# Substitutions in a minibinder against a DUF3467 domain-containing protein

The target was a DUF3467 domain-containing protein.

Target sequence: MCTGIVETAEVSGSGKGPQGWFKLEQVNVSYDHPSDAQLAHALNIDFVNPKEGPGARVAVELNPASARKLVDAILTALSRGEASTKQPTLSTVR

Starting binder sequence: SVYHLSPEALRFQRKLSRVLDAAERGDKRAGRLAVELAKYGLAEKVIKSMSKRVLEMFIRLMKRVIGALKPKDRKPLERVLARFERVLNQ

This is the structural model for those sequences.
Amino acid sequence: MCTGIVETAEVSGSGKGPQGWFKLEQVNVSYDHPSDAQLAHALNIDFVNPKEGPGARVAVELNPASARKLVDAILTALSRGEASTKQPTLSTVR
Amino acid sequence: SVYHLSPEALRFQRKLSRVLDAAERGDKRAGRLAVELAKYGLAEKVIKSMSKRVLEMFIRLMKRVIGALKPKDRKPLERVLARFERVLNQ
Repeated sequence: MCTGIVETAEVSGSGKGPQGWFKLEQVNVSYDHPSDAQLAHALNIDFVNPKEGPGARVAVELNPASARKLVDAILTALSRGEASTKQPTLSTVR
Repeated sequence: SVYHLSPEALRFQRKLSRVLDAAERGDKRAGRLAVELAKYGLAEKVIKSMSKRVLEMFIRLMKRVIGALKPKDRKPLERVLARFERVLNQ
């Protein structure tokens, strides 16, 4: 059965691929057989701009535990950053 | 809006990326990888999984990858390109 899980996100940012920086517009997240990683299944993430050339792509393949660690790091950094920009950083002023 | 890629289309994109990487490094295996991509991409199930927007995207991307390949290695992708173009123009 080759019908795997694919989740898509429309995003806005920049990525640095093998041919340099590109405008990041889409992320595809799949749970499927990896292309390179030595795993039966991987959490695969493709950062792409579908409107640009094929070099506008960064790809990673993670084991599920590492993918969960990545999500935690993302959420933690966002929480800390959003708190910092909404409230003065008292510990830094000292 | 996003380009929705089926699992089959996503696999095609990954295979296409491997061909580009090999071609840019001068890897001797670029031709073999292009043949493997073509065997996959010419399957009816794979082509039918792609919307017109996705076909247009891959046509554009394949033209760039063909340009990166040595002339002797281009024919497999040229066959896929021609097939996608025929489907798009139906």

All structures and binding effects here were predicted by computer rather than measured.

## V2L

The V2L mutant's predicted engagement with the target remained about steady. In the binder's N-terminal loop, leucine lay against target Thr8, Glu10 and Gln26, just as valine had, and binder Leu10 gained contact with target Asn28. The extra carbon apparently offered little, and the starting design remained the parent.

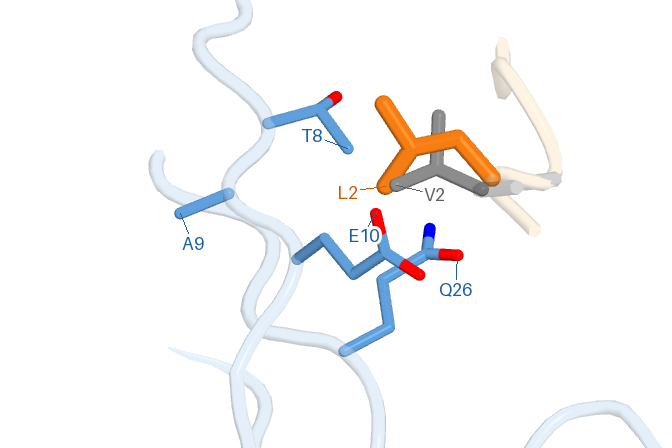
V2L beside target Thr8, Glu10 and Gln26, with the old side chain gray, the new one orange and target residues blue. Here and below, any dashes link polar atoms that lie close in one sampled model; the text follows the consensus of the predictions, so the two can differ.

## L61D

All told, the L61D mutant was predicted to bind far more strongly. Like leucine, this helix 4 aspartate rested on the target loop at Gly53 and Pro54, so its own contacts did not explain the gain. Binder Arg64 acquired a hydrogen bond to the target's Glu52 backbone, while binder Arg11, Arg60 and Val65 lost some packing. A small polar residue may have let the helix settle differently. This mutant became the parent.

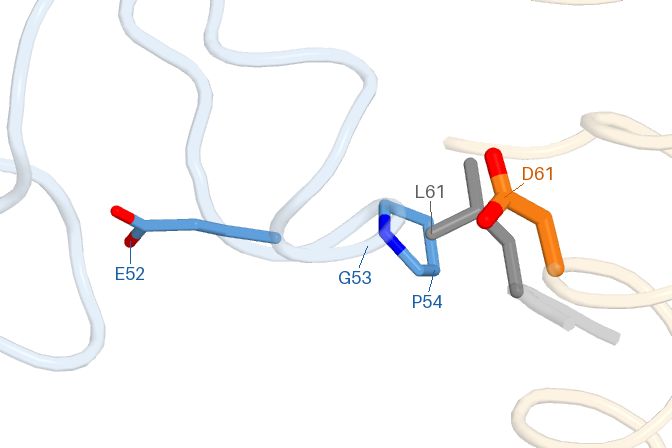
L61D beside target Glu52, Gly53 and Pro54.

## R14A and R60M

Relative to the parent, R14A with R60M made a far poorer predicted binder. Arg14, in binder helix 1, had formed salt bridges with target Asp46 and Glu61, while Arg60, in helix 4, had hydrogen-bonded to the target's Pro50 backbone. Neither new side chain could supply such bonds, but the mutant could not be placed reliably on the target, and the two effects could not be separated. Both were dropped.

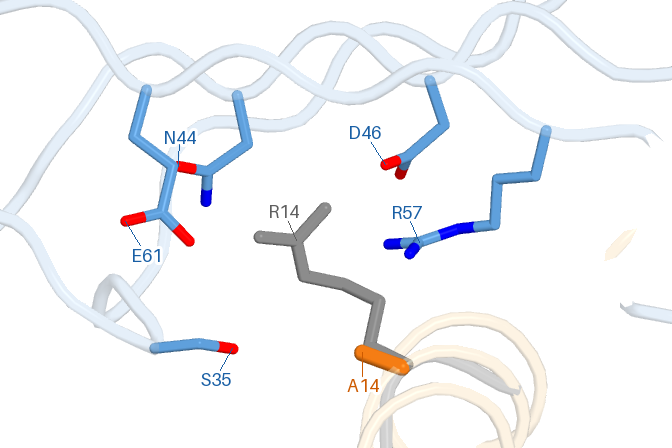
R14A overlaid on the parent's pose, with target Asp46, Arg57 and Glu61.

## Y3I

Y3I left predicted affinity essentially unchanged. Isoleucine preserved this loop position's backbone hydrogen bond to target Gln26 and its contact with target Pro50. A branched hydrophobic side chain therefore seemed able to stand in for the aromatic ring. The parent kept tyrosine.

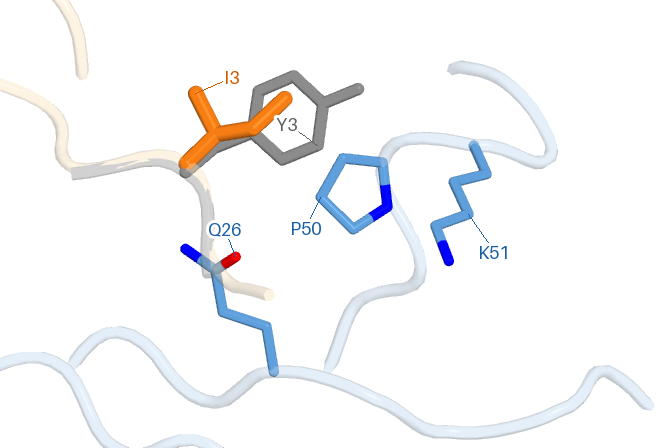
Y3I near target Gln26, Pro50 and Lys51.

## R14H

With R14H, binding was expected to be about the same. Histidine gave up arginine's salt bridges to target Asp46 and Glu61 and instead hydrogen-bonded to target Ser35. It also removed a positive charge from beside target Arg57, so the new bond and reduced repulsion may have offset the loss. Arginine stayed.

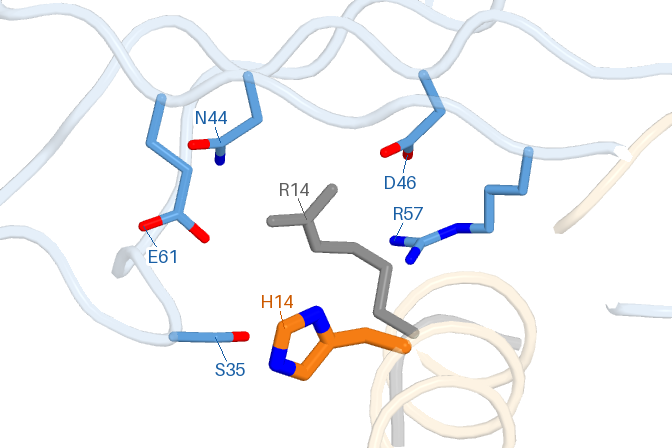
R14H among target Ser35, Asp46, Arg57 and Glu61.

## L10Y and R18H

The L10Y and R18H mutant, set against the parent, was a much weaker binder in the prediction. In helix 1, Leu10 had touched target strand residues Val6 and Asn28. Tyrosine also reached target Ser30 and hydrogen-bonded to Asp46. Binder His18, like arginine, only grazed the target, and binder Ser17 lost its hydrogen bond to target Arg57. The ring may have been too bulky, though either substitution could have been responsible. Neither was kept.

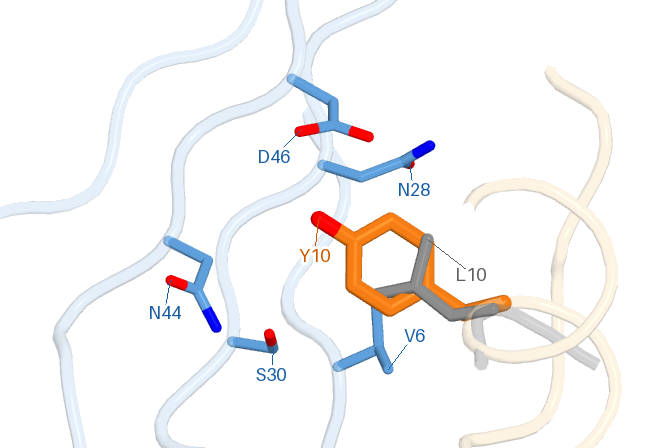
L10Y with target Val6, Asn28, Ser30 and Asp46.

## L20R

The L20R mutant's modelled engagement with the target faded. Leucine in helix 1 had rested against target Pro54. Arginine kept that contact and extended to target Gln19 and Gly55, but binder Glu24 lost its hydrogen bond to Gln19. The long, charged side chain may have disturbed its neighbor while suiting the proline ring less well. Leucine was retained.

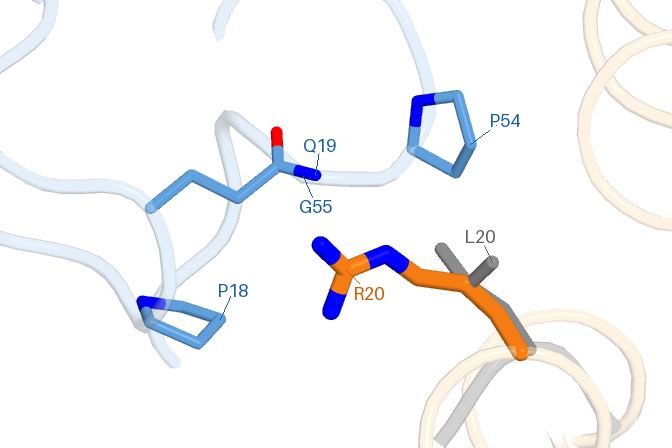
L20R near target Gln19, Pro54 and Gly55.

## L10F and R60Y

Overall, the L10F and R60Y mutant was computed to bind far more weakly. Phenylalanine spread beyond leucine's contacts to target Ser30, Asn44 and Asp46. Binder Tyr60 touched target Gly53 but lacked arginine's bond to the Pro50 backbone, and binder Arg64 lost its bond to target Glu52. Crowding on the strands and a looser hold on the loop were both plausible causes. The parent stood.

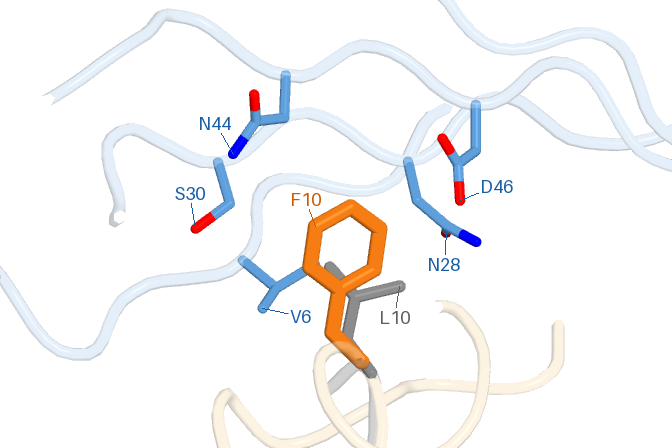
L10F with target Val6, Asn28, Ser30, Asn44 and Asp46.

## L10I and R18D

Compared with the parent, L10I with R18D made a better predicted binder. Isoleucine touched target Val6 and Asn28, as leucine had. Where binder Arg18 had only brushed target Ser35, aspartate hydrogen-bonded to it and formed a salt bridge with target Arg57. Binder Gln13 also gained a hydrogen bond to target Asn28, although binder Ser17 lost its bond to Arg57. Pairing opposite charges seemed the likelier benefit, but this mutant alone could not show that. Both substitutions were carried forward.

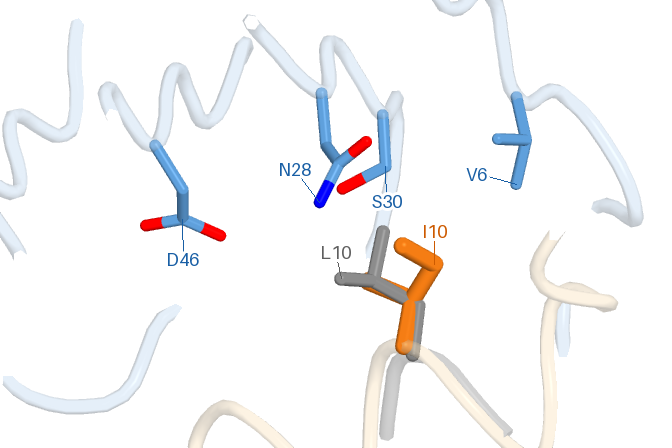
L10I with target Val6, Asn28, Ser30 and Asp46.

## D21W and R60Y

Together, D21W and R60Y sharply lowered predicted affinity. In helix 1, tryptophan traded aspartate's salt bridge with target Arg57 for contact with target Pro18. Binder Tyr60 lost arginine's hydrogen bonds to the backbone of target Pro50 and Lys51 and found no lasting partner. Each aromatic residue removed a polar link, so either could have contributed. Both were discarded.

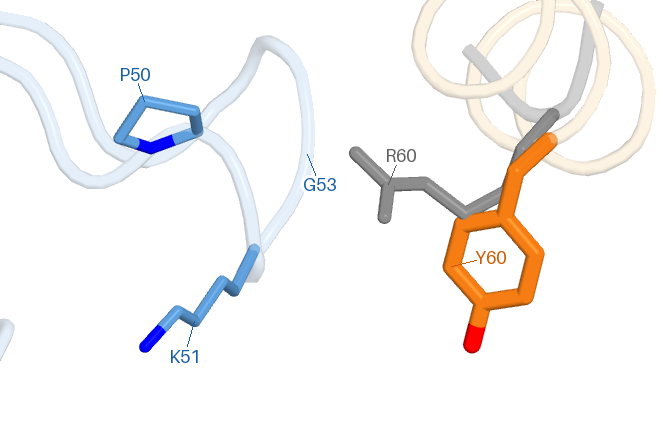
R60Y near target Pro50, Lys51 and Gly53.

## D61L

With D61L, binding was expected to be severely compromised. Aspartate had sat against target Gly53 and Pro54, whereas restoring leucine left no dependable model of the complex. This agreed with the earlier preference for aspartate here, without revealing its structural cause. The parent kept Asp61.

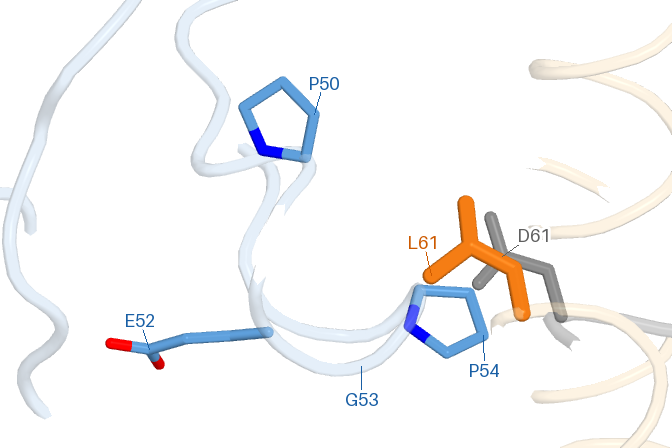
D61L with target Pro50, Glu52, Gly53 and Pro54.

## K15M and R64W

Set against the parent, the K15M and R64W mutant was a weaker predicted binder. Position 15 in helix 1 made no consistent target contact with either side chain. In helix 4, tryptophan leaned on target Pro54 in place of arginine's hydrogen bond to the Glu52 backbone. Farther away, binder Arg11 lost its contact with target Cys2 and its salt bridge to Asp32, which may have mattered. Neither substitution was retained.

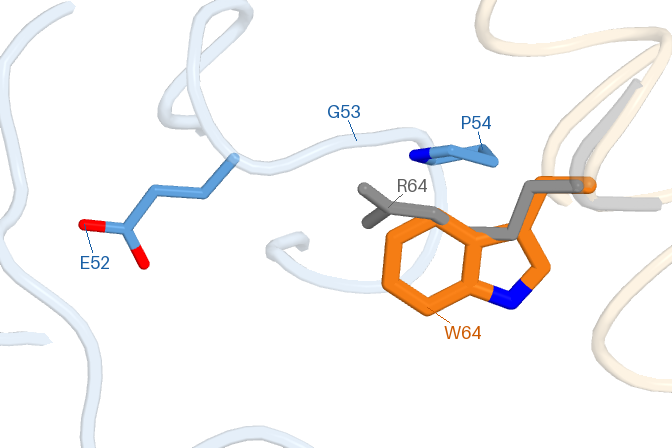
R64W beside target Glu52, Gly53 and Pro54.

## Y3D

The Y3D mutant's predicted engagement with the target weakened. Aspartate lost both the backbone hydrogen bond to target Gln26 and the packing against target Pro50, and neighboring binder Val2 let go of target Glu10. Since isoleucine had been tolerated, this loop probably needed a hydrophobic side chain to hold its backbone in place. Tyrosine stayed.

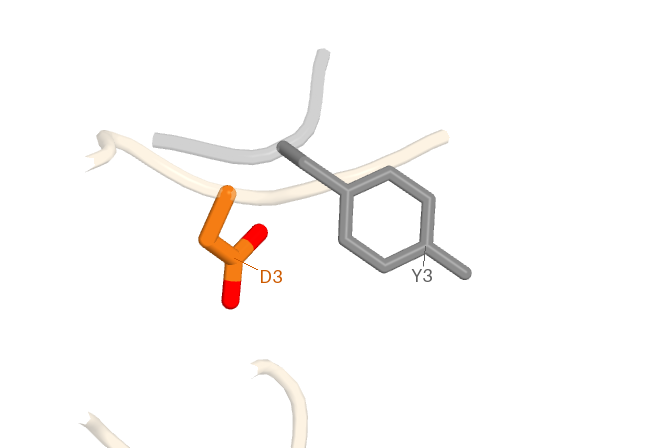
Y3D with the parent overlaid on the mutant's pose.

## V2I and R64E

Taken together, V2I and R64E gave a mutant predicted to bind more strongly. Isoleucine kept valine's contact with target Glu10 and added Gln26. Glutamate exchanged arginine's bond to the target's Glu52 backbone for packing against Pro54, suggesting that the bond was dispensable. Tryptophan had made the same exchange in a weaker mutant, so touching Pro54 was not a sufficient explanation. Neither substitution could be credited alone, and both entered the parent.

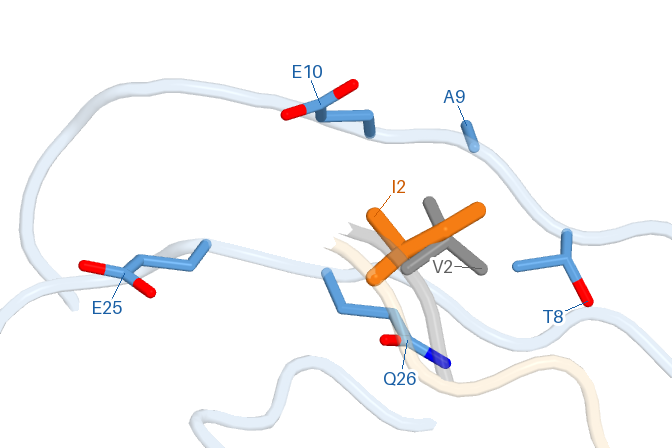
V2I near target Thr8, Glu10 and Gln26.

## P7I and V65G

Relative to the parent, P7I with V65G made a much poorer binder in the model. Early in helix 1, isoleucine kept proline's contacts with target Gly4 and Val6 and added Asp32. In helix 4, glycine lost valine's contact with target Pro54. Binder Gln13 also lost its bond to target Asn28. Proline often suits a helix's start and glycine tends to loosen helices, so either change may have unsettled the binder. Both were dropped.

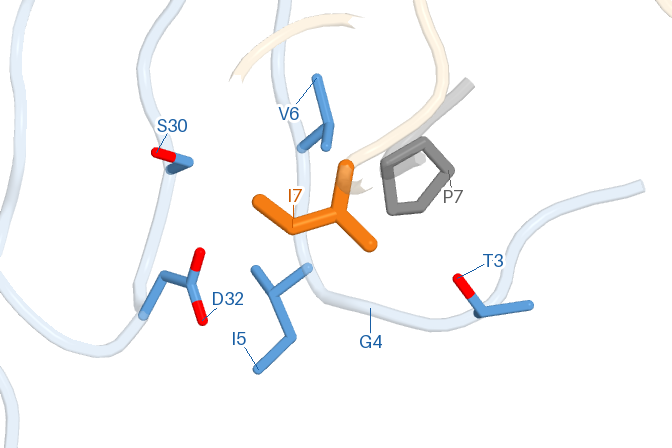
P7I near target Gly4, Val6 and Asp32.

## V65F

V65F greatly lowered computed affinity. Phenylalanine kept valine's contact with target Pro54 and reached Gly53, but binder Glu64 lost its own contact with Pro54. The ring was probably too large to let helix 4 sit snugly against the loop. Valine remained.

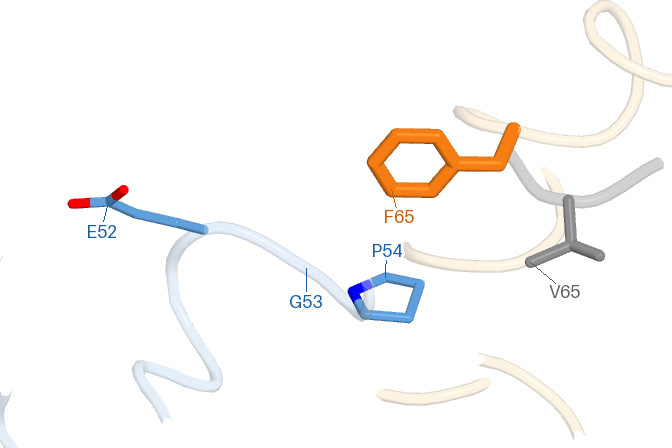
V65F beside target Glu52, Gly53 and Pro54.

## I10L

With I10L, binding was expected to improve. Both side chains touched target Val6 and Asn28, so the contacts did not explain the difference, though leucine generally suits helices better. The result also suggested that R18D had driven the earlier gain when paired with L10I. Leucine was kept.

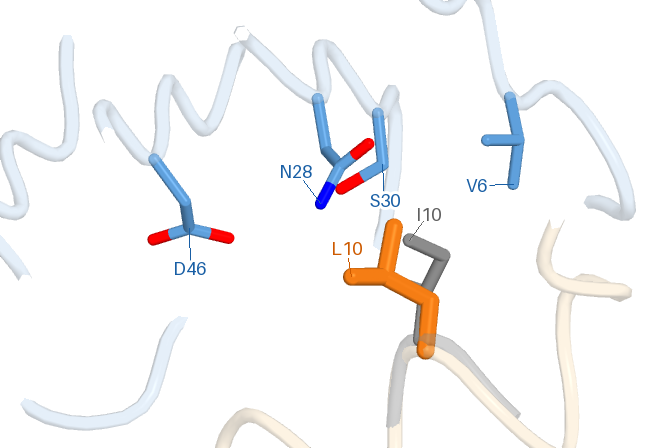
I10L with target Val6, Asn28, Ser30 and Asp46.

## V2I, R18D, L61D and R64E together

The last mutant ranked best overall and was predicted to bind far better than the start, with a confidently modelled interface. It differed from the start by V2I, R18D, L61D and R64E.

Final binder sequence: SIYHLSPEALRFQRKLSDVLDAAERGDKRAGRLAVELAKYGLAEKVIKSMSKRVLEMFIRDMKEVIGALKPKDRKPLERVLARFERVLNQ

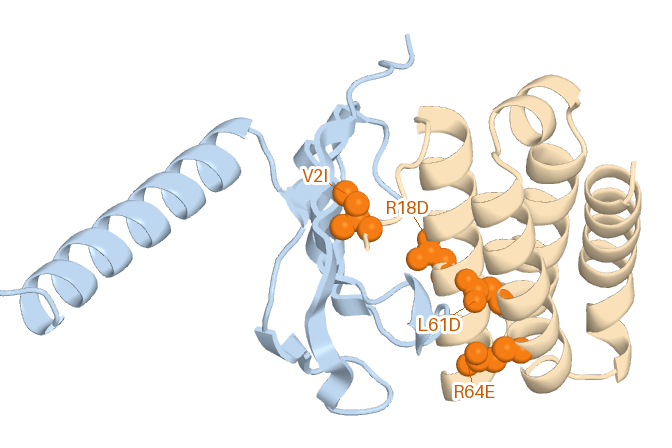
The final complex, with the target pale blue, the binder pale orange and side chains that differ from the start as orange spheres.

## What this target wants

Along the target's Pro50 to Pro54 stretch, the predictions most clearly favored aspartate over leucine at binder position 61. They also favored modest hydrophobic side chains, binder Leu20 and Val65, against Pro54. Binder Arg60 looked worth keeping for its bond to the target backbone: every mutant replacing it fared far worse, although each carried another substitution.

Against the target's strands, the predictions favored leucine at binder position 10 and acidic residues at 18 and 21, facing target Arg57. Binder position 14 accepted arginine or histidine, and position 3 accepted tyrosine or isoleucine. Binder Ile2 and Glu64 were favored as a pair.

The predictions argued against aspartate at binder position 3, arginine at 20 and phenylalanine at 65. Paired substitutions also cast doubt on glycine at 65 and on aromatic rings at 10, 21, 60 and 64, even where the ring touched more of the target.